Design review: a nanobody against a Marinomonas DUF427 domain-containing protein

Target sequence: MLKKAPGFIDNPLHKIVITPSNTTAKVSYEGHVIAMSSHLLILDEAGLSKVVYIPVKDIKMSLLAENQHKTYCPYKGHASYWSLMLEKKTIENLAWGYKSPFLECESLINHLAFYQNKVEIELIG

Starting nanobody, numbered sequentially along the chain: DVQLVESGGGLVQPGGSLRLSCAASESISSIDGMAWYRQGPGEQRELVAVIEYIGLARYADSVKGRFTISRDNAKNMVYLLMSNLRPEDTAVYYCNRYGGTPWGQGTQVTVSS

Computed backbone of the complex, before any changes:
Amino acid sequence: MLKKAPGFIDNPLHKIVITPSNTTAKVSYEGHVIAMSSHLLILDEAGLSKVVYIPVKDIKMSLLAENQHKTYCPYKGHASYWSLMLEKKTIENLAWGYKSPFLECESLINHLAFYQNKVEIELIG
Amino acid sequence: DVQLVESGGGLVQPGGSLRLSCAASESISSIDGMAWYRQGPGEQRELVAVIEYIGLARYADSVKGRFTISRDNAKNMVYLLMSNLRPEDTAVYYCNRYGGTPWGQGTQVTVSS
């Protein structure tokens, strides 16, 4: 059972809106396709740049390894991080997600987001 | 709880620059977002910029292109480089973890001719 986010108590004007999108996203690194999905969640938070979340079922999880690092967000919960494991290199912390998000962000369960500065994210109409 | 101490404010002419610093009493590497907020006279505190754990920065529209947030997790420092300052940027600037409490004393920035 998910808990309510404490951040909204202290900052009640903070807004998070999560919207489904049928736009296709393709995530790749140096030609390696990591994810491809038409079942996206678009996170719009406090007027900041939007973030694309991709269902884990559409991600090549065999290419990813979860590391030990965790962070905490008082609106979304504890974030876990994944690295890309290629044959000759590791690209650290290129994806994140919330395994047990706060109730207000429940839809993010089983979704990951990717850092735009580490991967290519192509939105295909 | 992490204590945060803001510094680097001052009086500056329009078009000028300032660099704000935020020193944390404990490691910030477990904190997803570190943020700068500001509160002008008679106004509510507003989010200015946030920088996430791995360095992805996001900004309020009013400061985009003029302000740069950065963080140094090893030194437990967060910075806000403010350029092309305008009188409406006059405020007390606060550093905090994104959505966190309590608030520090802040650092005053005054943009005036």
């Amino acid at each position: 059972m998910l808990k309510k986010a404490p951040g909204f108590i202290d900052n009640p004007l903070h807004k998070i809106v999560i919207t489904p999108s049928n736009t296709t996203a393709k995530v790749s690194y140096e030609g390696h396709v990591i994810a491809m999905s038409s079942h996206l969640l678009i996170l719009d938070e406090a007027g900041l740049s939007k973030v694309v979340y991709i269902p884990v079922k559409d991600i090549k999880m065999s290419l990813l390894a979860e590391n030990q690092h965790k962070t905490y967000c008082p609106y979304k919960g504890h974030a876990s991080y994944w690295s890309l494991m290629l044959e000759k290199k590791t690209i650290e912390n290129l994806a994140w997600g919330y395994k047990s998000p706060f109730l207000e962000c429940e839809s993010l369960i089983n979704h990951l987001a990717f850092y735009q500065n580490k991967v290519e994210i192509e939105l295909i109409g | 709880d992490v204590q945060l101490v803001e510094s680097g404010g001052g009086l500056v002419q329009p078009g000028g620059s300032l660099r704000l610093s935020c020193a944390a009493s404990e490691s910030i590497s477990s904190i997803d977002g570190m943020a700068w907020y500001r509160q002008g006279p008679g106004e509510q505190r507003e989010l200015v910029a946030v920088i996430e754990y791995i360095g992805l920065a996001r900004y309020a529209d009013s400061v985009k292109g003029r302000f740069t947030i950065s963080r140094d997790n090893a030194k437990n420092m967060v910075y806000l480089l403010m350029s092309n300052l305008r009188p409406e940027d006059t405020a007390v600037y606060y550093c905090n973890r994104y959505g966190g409490t309590p608030w520090g004393q802040g650092t005053q920035v005054t943009v005036s001719s």

All structures and binding effects described here are computed, and none is measured.

Trial 1. S29N in CDR1 and Y59D in CDR2 alter a starting nanobody with no reliable docking position. The binder with both mutations is predicted to bind about as avidly as the parent sequence. It still finds no definite placement, and neither mutation is kept.

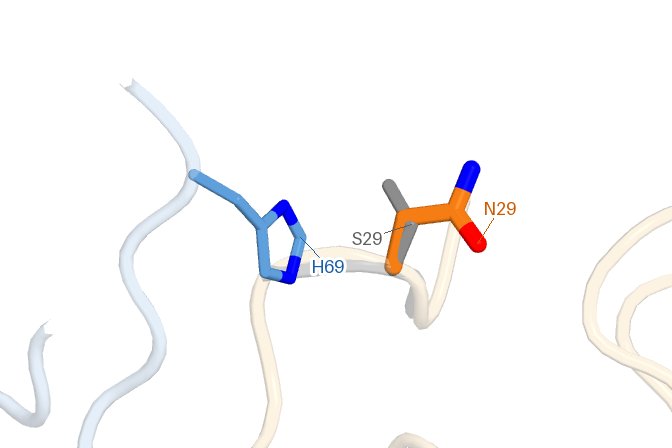
Binder S29N with target H69; close-ups show old side chains in gray, new ones in orange and target residues in blue. Here and below, any dashes link polar atoms that lie close in one sampled model; the text follows the consensus of the predictions, so the two can differ.

Trial 2. L56F in CDR2 and Y98L in CDR3 likewise replace residues with no assignable contacts. This variant is modelled to bind more tightly, and it becomes the parent sequence. A defined complex appears: F56 rests against target Y115 and N117, while L98 lies against target Y75 and hydrogen-bonds to it through its own backbone. Two nonpolar anchors on tyrosines plausibly settle the binder, though their shares cannot be separated.

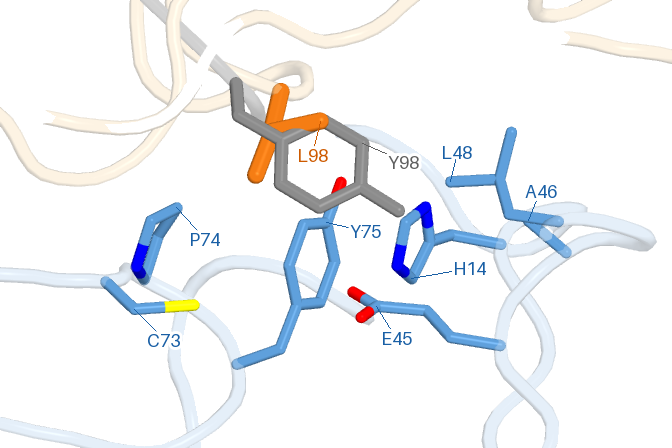
Binder Y98L with target H14, E45, L48 and Y75.

Trial 3. I54N and Y59F both lie in CDR2, where I54 contacts target N93, Y115 and K118, and Y59 grazes target G47 and L48. Following these mutations, binding is predicted to tighten, and both are carried forward. N54 keeps the isoleucine's neighbors and adds hydrogen bonds, from its amide to the backbone of target N93 and from its backbone to target N117. F59 remains marginal, so the new polar contacts are the likelier explanation.

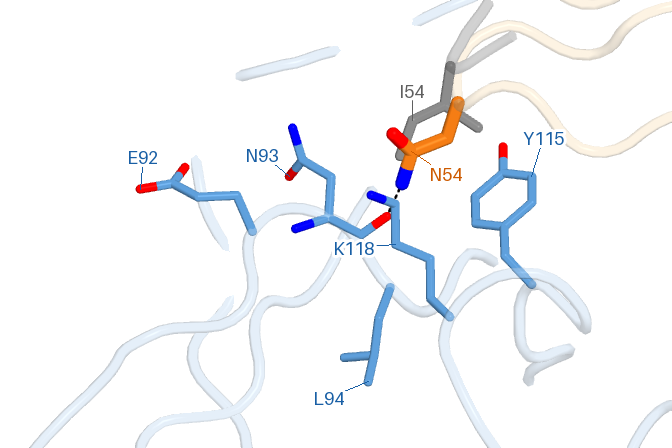
Binder I54N with target N93, Y115 and K118.

Trial 4. S29T in CDR1 accompanies R97D and G99M in CDR3. The old residues only brush the target: S29 at H69 and T71, R97 at Y72 and P74, and G99 at D10, N11 and Y75. This binder is expected to bind about as avidly as the parent sequence, which stays. M99 now leans on target P74, while T29 and D97 remain peripheral. Even a charge reversal passes without net effect, suggesting that these side chains matter little.

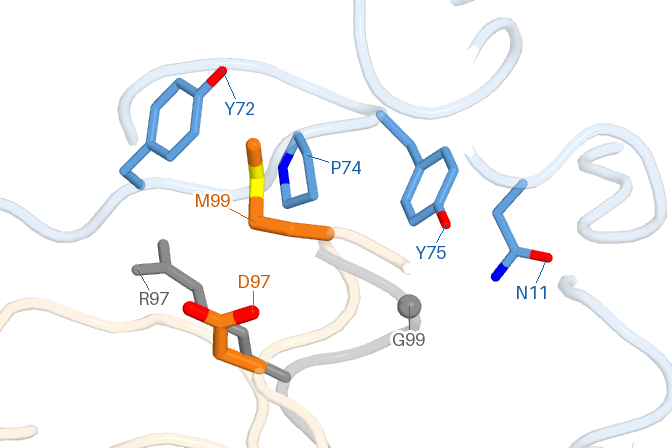
Binder G99M and R97D with target N11, Y72, P74 and Y75.

Trial 5. Y53M and F56Y change two CDR2 rings. Y53 hydrogen-bonds to target H69 and lies against H69, T71, Y81 and N93, while F56 contacts target Y115 and Q116. The variant is predicted to bind less tightly and is dropped. M53 loses the hydrogen bond and the T71 contact, and binder N54 lets go of target N93. New hydrogen bonds, including one from Y56 to target Q116, apparently cannot compensate. A flexible methionine may fill this site less well than a flat ring.

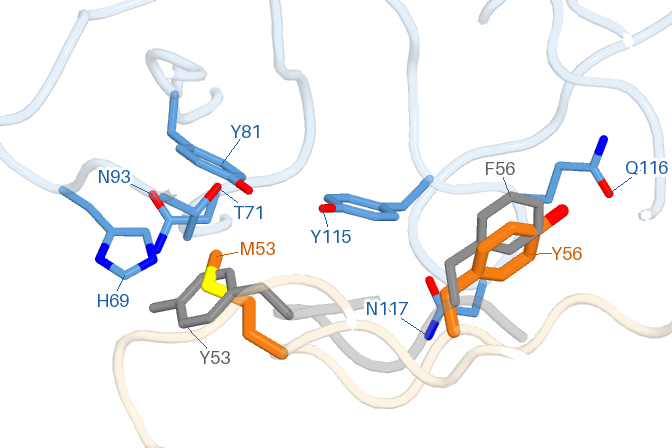
Binder Y53M and F56Y with target H69, T71, Y81, Y115 and Q116.

Trial 6. E52M, A57P and F59Y all fall in CDR2. E52 contacts target Y115, A57 has no lasting partner, and F59 skims target G47 to S49. Following these mutations, tighter binding is expected, and all are kept. M52 hardly reaches the target and P57 makes no steady contact, but the Y59 backbone now hydrogen-bonds with target S49. Binder R58 engages target E45 and the S49 backbone, while L98 trades its hydrogen bond for contact with target H14. The gain probably reflects a better-seated loop, perhaps stiffened by proline.

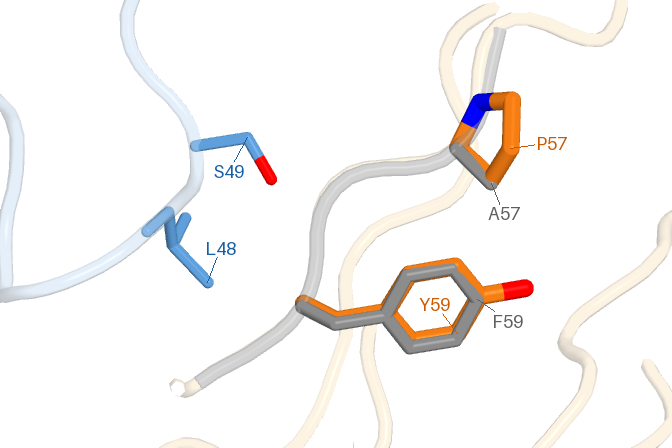
Binder F59Y and A57P with target L48 and S49.

Trial 7. S30G in CDR1 joins Y53K and F56S in CDR2. S30 pairs backbone to backbone with target Y72, Y53 engages target H69, T71 and Y81, and F56 sits against target W96, Y115 and Q116. This binder is predicted to bind far less avidly and is discarded. No dependable complex remains. Removing both rings probably strips away too much buried surface, and glycine may also loosen CDR1.

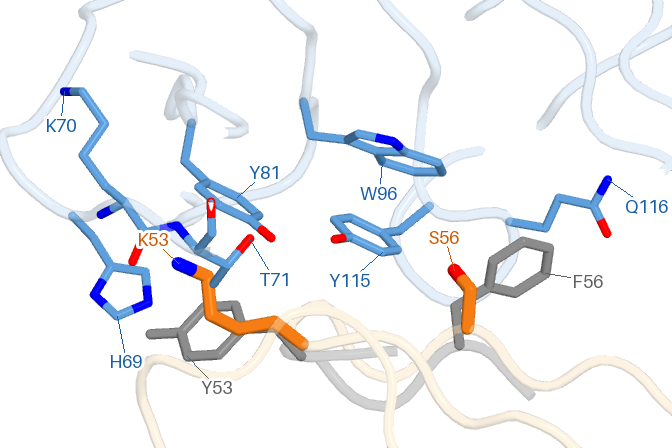
Binder Y53K and F56S overlaid on the parent's pose, with target H69, Y81, W96 and Y115.

Trial 8. F56P in CDR2 comes with L98Y and T101S in CDR3. F56 contacts target W96, Y115 and Q116, L98 contacts target H14 and Y75, and T101 grazes target D10. The variant is modelled to bind less tightly, so the parent sequence stands. Binder Y98 and S101 gain hydrogen bonds, including to target E45 and D10 respectively. However, P56 touches only target N117, and binder R58 loses its packing against target E45 and V51. The weakened CDR2 anchoring seems to outweigh the CDR3 additions.

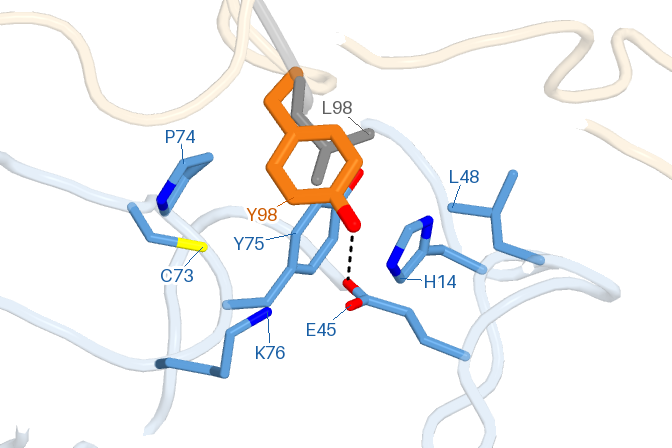
Binder L98Y with target H14, E45, C73 and Y75.

Trial 9. N54V in CDR2 is paired with T101N in CDR3. N54 hydrogen-bonds to the backbone of target N93 and contacts target Y115 and K118, while T101 brushes target D10. Following these mutations, binding is predicted to tighten, and both are adopted. V54 nestles among target Y81, N93, W96 and Y115, and N101 has no steady partner. Nonpolar contact with those rings may offset the hydrogen bonds lost here and between binder Y53 and target H69, although valine's effect is not isolated.

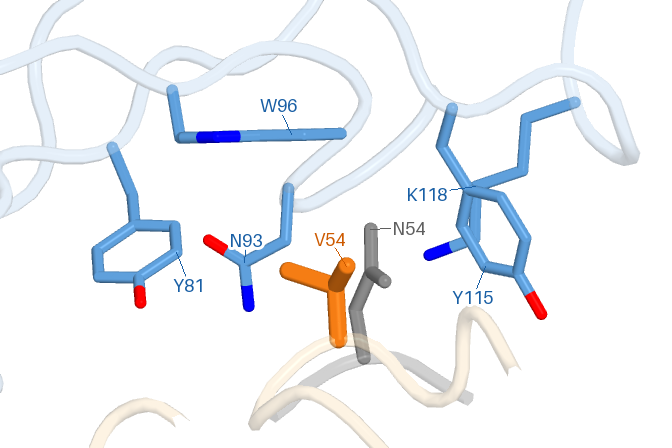
Binder N54V with target Y81, N93, W96 and Y115.

Trial 10. I28T and I31S replace two CDR1 isoleucines. I28 has no steady contact, and I31 only skims target T71 and Y72. This binder is expected to bind less avidly and is set aside. The new residues are equally detached. Elsewhere, binder D32 gains a hydrogen bond to target Y81 and L98 loses one to target Y75. These contacts explain little, but the isoleucines may support the loop's shape.

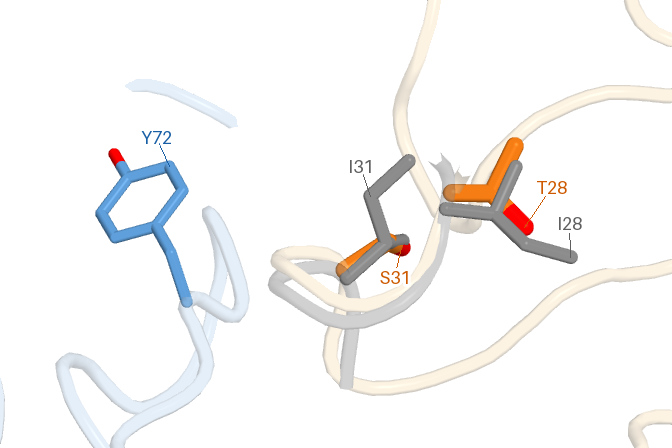
Binder I31S and I28T with target Y72.

Trial 11. I31S and G33S in CDR1 accompany V54N in CDR2. I31 grazes target T71 and Y72, G33 has no lasting contact, and V54 sits among target Y81, N93, W96 and Y115. The variant is predicted to bind less tightly and is not kept. N54 regains its hydrogen bond to target N93 but packs only against target Y115. Neither serine adds a contact, and the backbones of binder S29 and L98 release target H69 and Y75. I31S, shared with the previous trial, is a plausible cause.

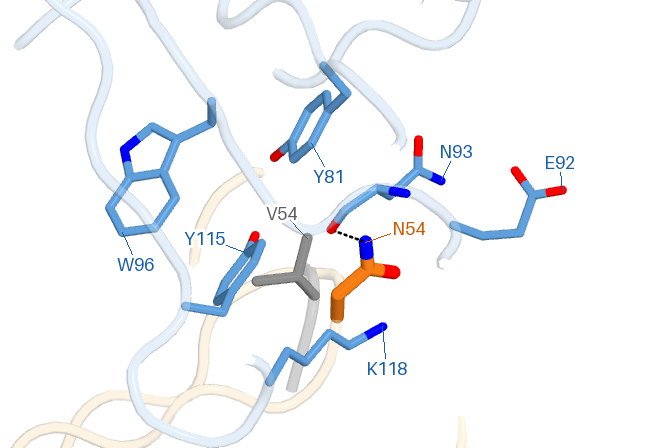
Binder V54N with target Y81, N93, W96 and Y115.

Trial 12. D32L, G55L and R97Y alter one residue in each CDR. D32 pairs with the backbone of target Y72, contacts Y72 and C73, and hydrogen-bonds to target Y98. The G55 backbone bonds to target Y115, and R97 brushes target P74. Following these mutations, binding is predicted to be much weaker, and they are rejected. L32 and L55 scarcely reach the target, Y97 makes no steady contact, and binder Y53 and V54 leave target Y81. Leucine cannot supply aspartate's side-chain hydrogen bond and may not suit the turn that glycine allows.

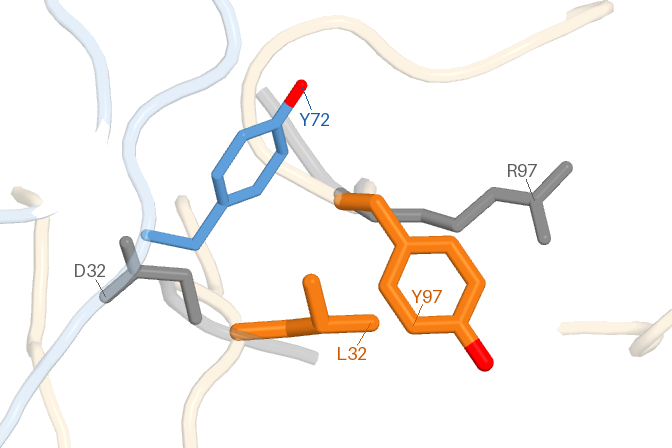
Binder D32L and R97Y with target Y72, the old binder laid onto the new pose.

Trial 13. G33S and V54N are tested with I31 intact. Again G33 has no steady partner, and V54 contacts target Y81, N93, W96 and Y115. This binder is expected to bind more avidly and becomes the parent sequence. N54 both bonds to the target N93 backbone and rests on target Y81. S33 stays out of contact, while binder P57 and L98 gain packing against target Y115 and H14 respectively. Position 54 thus seems to accept either chemistry, depending on its surroundings. Only I31S separates this variant from trial 11, which assigns that predicted loss to I31S.

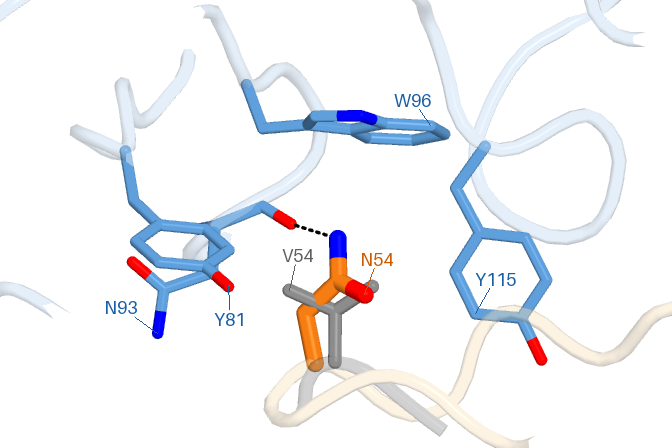
Binder V54N with target Y81, N93, W96 and Y115.

Trial 14. R58Y and Y59V change adjacent CDR2 residues. R58 forms a salt bridge with target E45, bonds to the S49 backbone and lies along L48 and V51, despite the like charge of target K76 nearby. The Y59 backbone pairs with target S49. The variant is predicted to bind far less tightly and is dropped. It has no reliable placement, probably because tyrosine cannot reproduce arginine's charge and flexible reach, though Y59V may contribute.

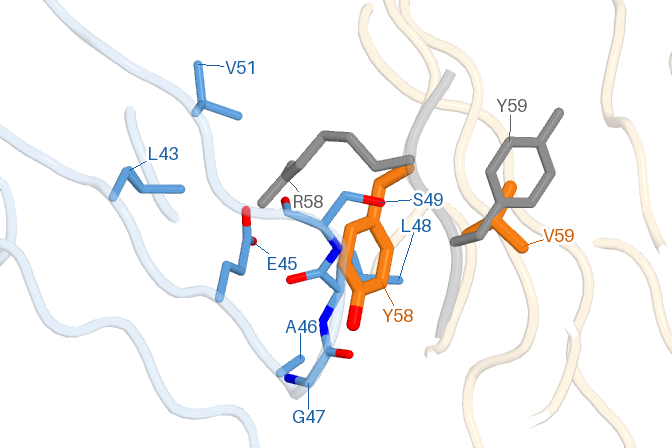
Binder R58Y and Y59V overlaid on the parent's pose, with target E45, L48, S49 and V51.

Trial 15. I31V shortens the CDR1 residue that skims target T71 and Y72, and G55P replaces the CDR2 glycine whose backbone bonds to target Y115. Following these mutations, much weaker binding is expected, and neither is kept. V31 remains marginal, while P55 bonds to target N117 instead. Despite some new contacts, binder D32, N54 and F56 lose packing against target Y72, Y81 and V51 respectively. Proline lacks a backbone NH and restricts the turn, making it the likelier cause.

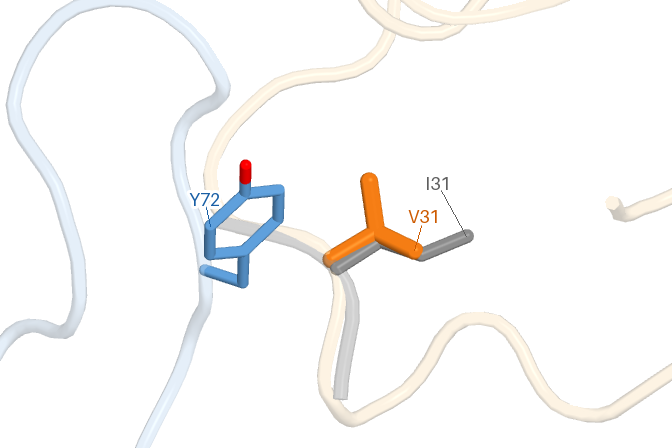
Binder I31V with target Y72.

Trial 16. I31L and R58G replace the isoleucine grazing target T71 and Y72 and the arginine spanning target E45, L48, S49 and V51. This binder is predicted to bind far less avidly, and the parent sequence stands. No definite complex forms. Glycine removes every side-chain interaction at position 58, which probably matters more than the conservative CDR1 mutation.

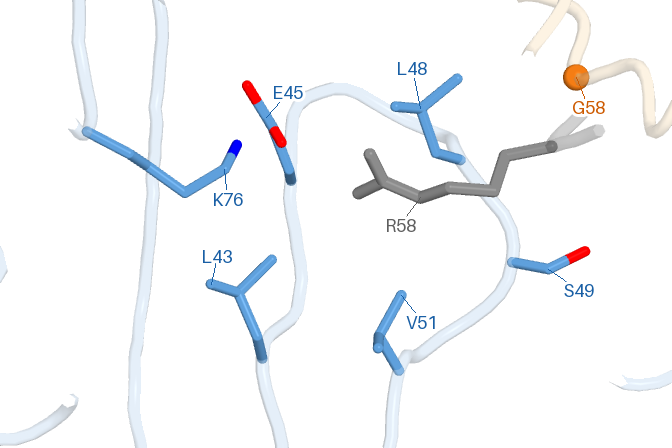
Binder R58G with target E45, L48, S49, V51 and K76.

Trial 17. R58F and Y59Q replace the CDR2 pair that holds target E45 and S49. The variant is expected to bind far less tightly and is discarded. It too lacks a trustworthy placement. Phenylalanine offers bulk but neither charge nor hydrogen bonding. Every replacement of R58 accompanies a large predicted loss, although each comes with a second mutation.

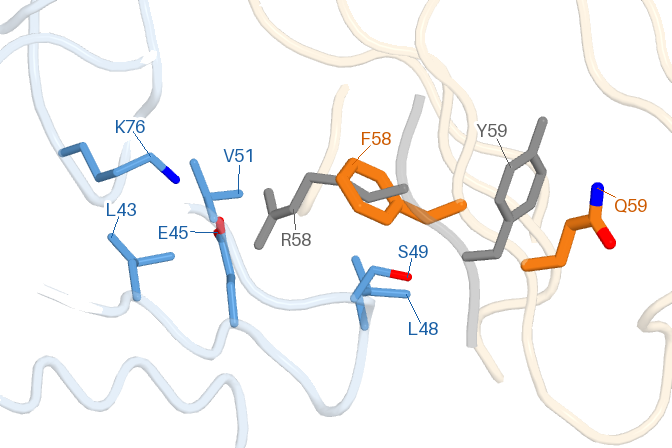
Binder R58F and Y59Q with target E45, L48, S49 and V51.

The best design is that of trial 13, carrying G33S, E52M, I54N, L56F, A57P, Y98L and T101N. It has a confidently modelled interface and is predicted to bind far better than the starting nanobody.

Final sequence: DVQLVESGGGLVQPGGSLRLSCAASESISSIDSMAWYRQGPGEQRELVAVIMYNGFPRYADSVKGRFTISRDNAKNMVYLLMSNLRPEDTAVYYCNRLGGNPWGQGTQVTVSS

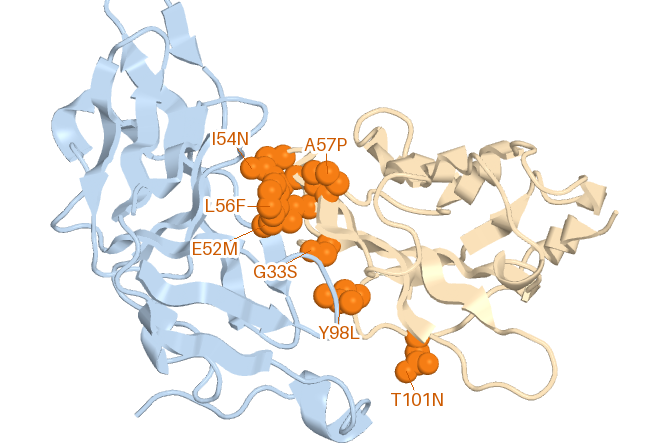
The final complex, with the target pale blue, the binder pale orange and side chains that differ from the start as orange spheres.

For this target, the predictions favor an interface led by CDR2. They favor arginine at binder position 58 against target E45, and aromatic rings at 53 and 56, against target H69, T71 and Y81 and target V51, W96 and Y115 respectively. Between the rings, the preferred residues are glycine at 55 and asparagine at 54, where valine is also workable. Binder M52 and P57 add nonpolar contact with target Y81, W96 and Y115, Y59 pairs with the target S49 backbone, and framework L47 and CDR2 V50 cover target L48.

Outside CDR2, the predictions favor backbone pairing of binder S30 and D32 with target Y72, aspartate's hydrogen bond to target Y98, isoleucine at binder position 31 despite its faint contact, and leucine at 98 against target H14 and Y75. They argue against serine at 31 and, from combined mutations, against replacing R58, D32 or G55 or removing either ring. Extra peripheral hydrogen bonds are not expected to make up for weakening these anchors.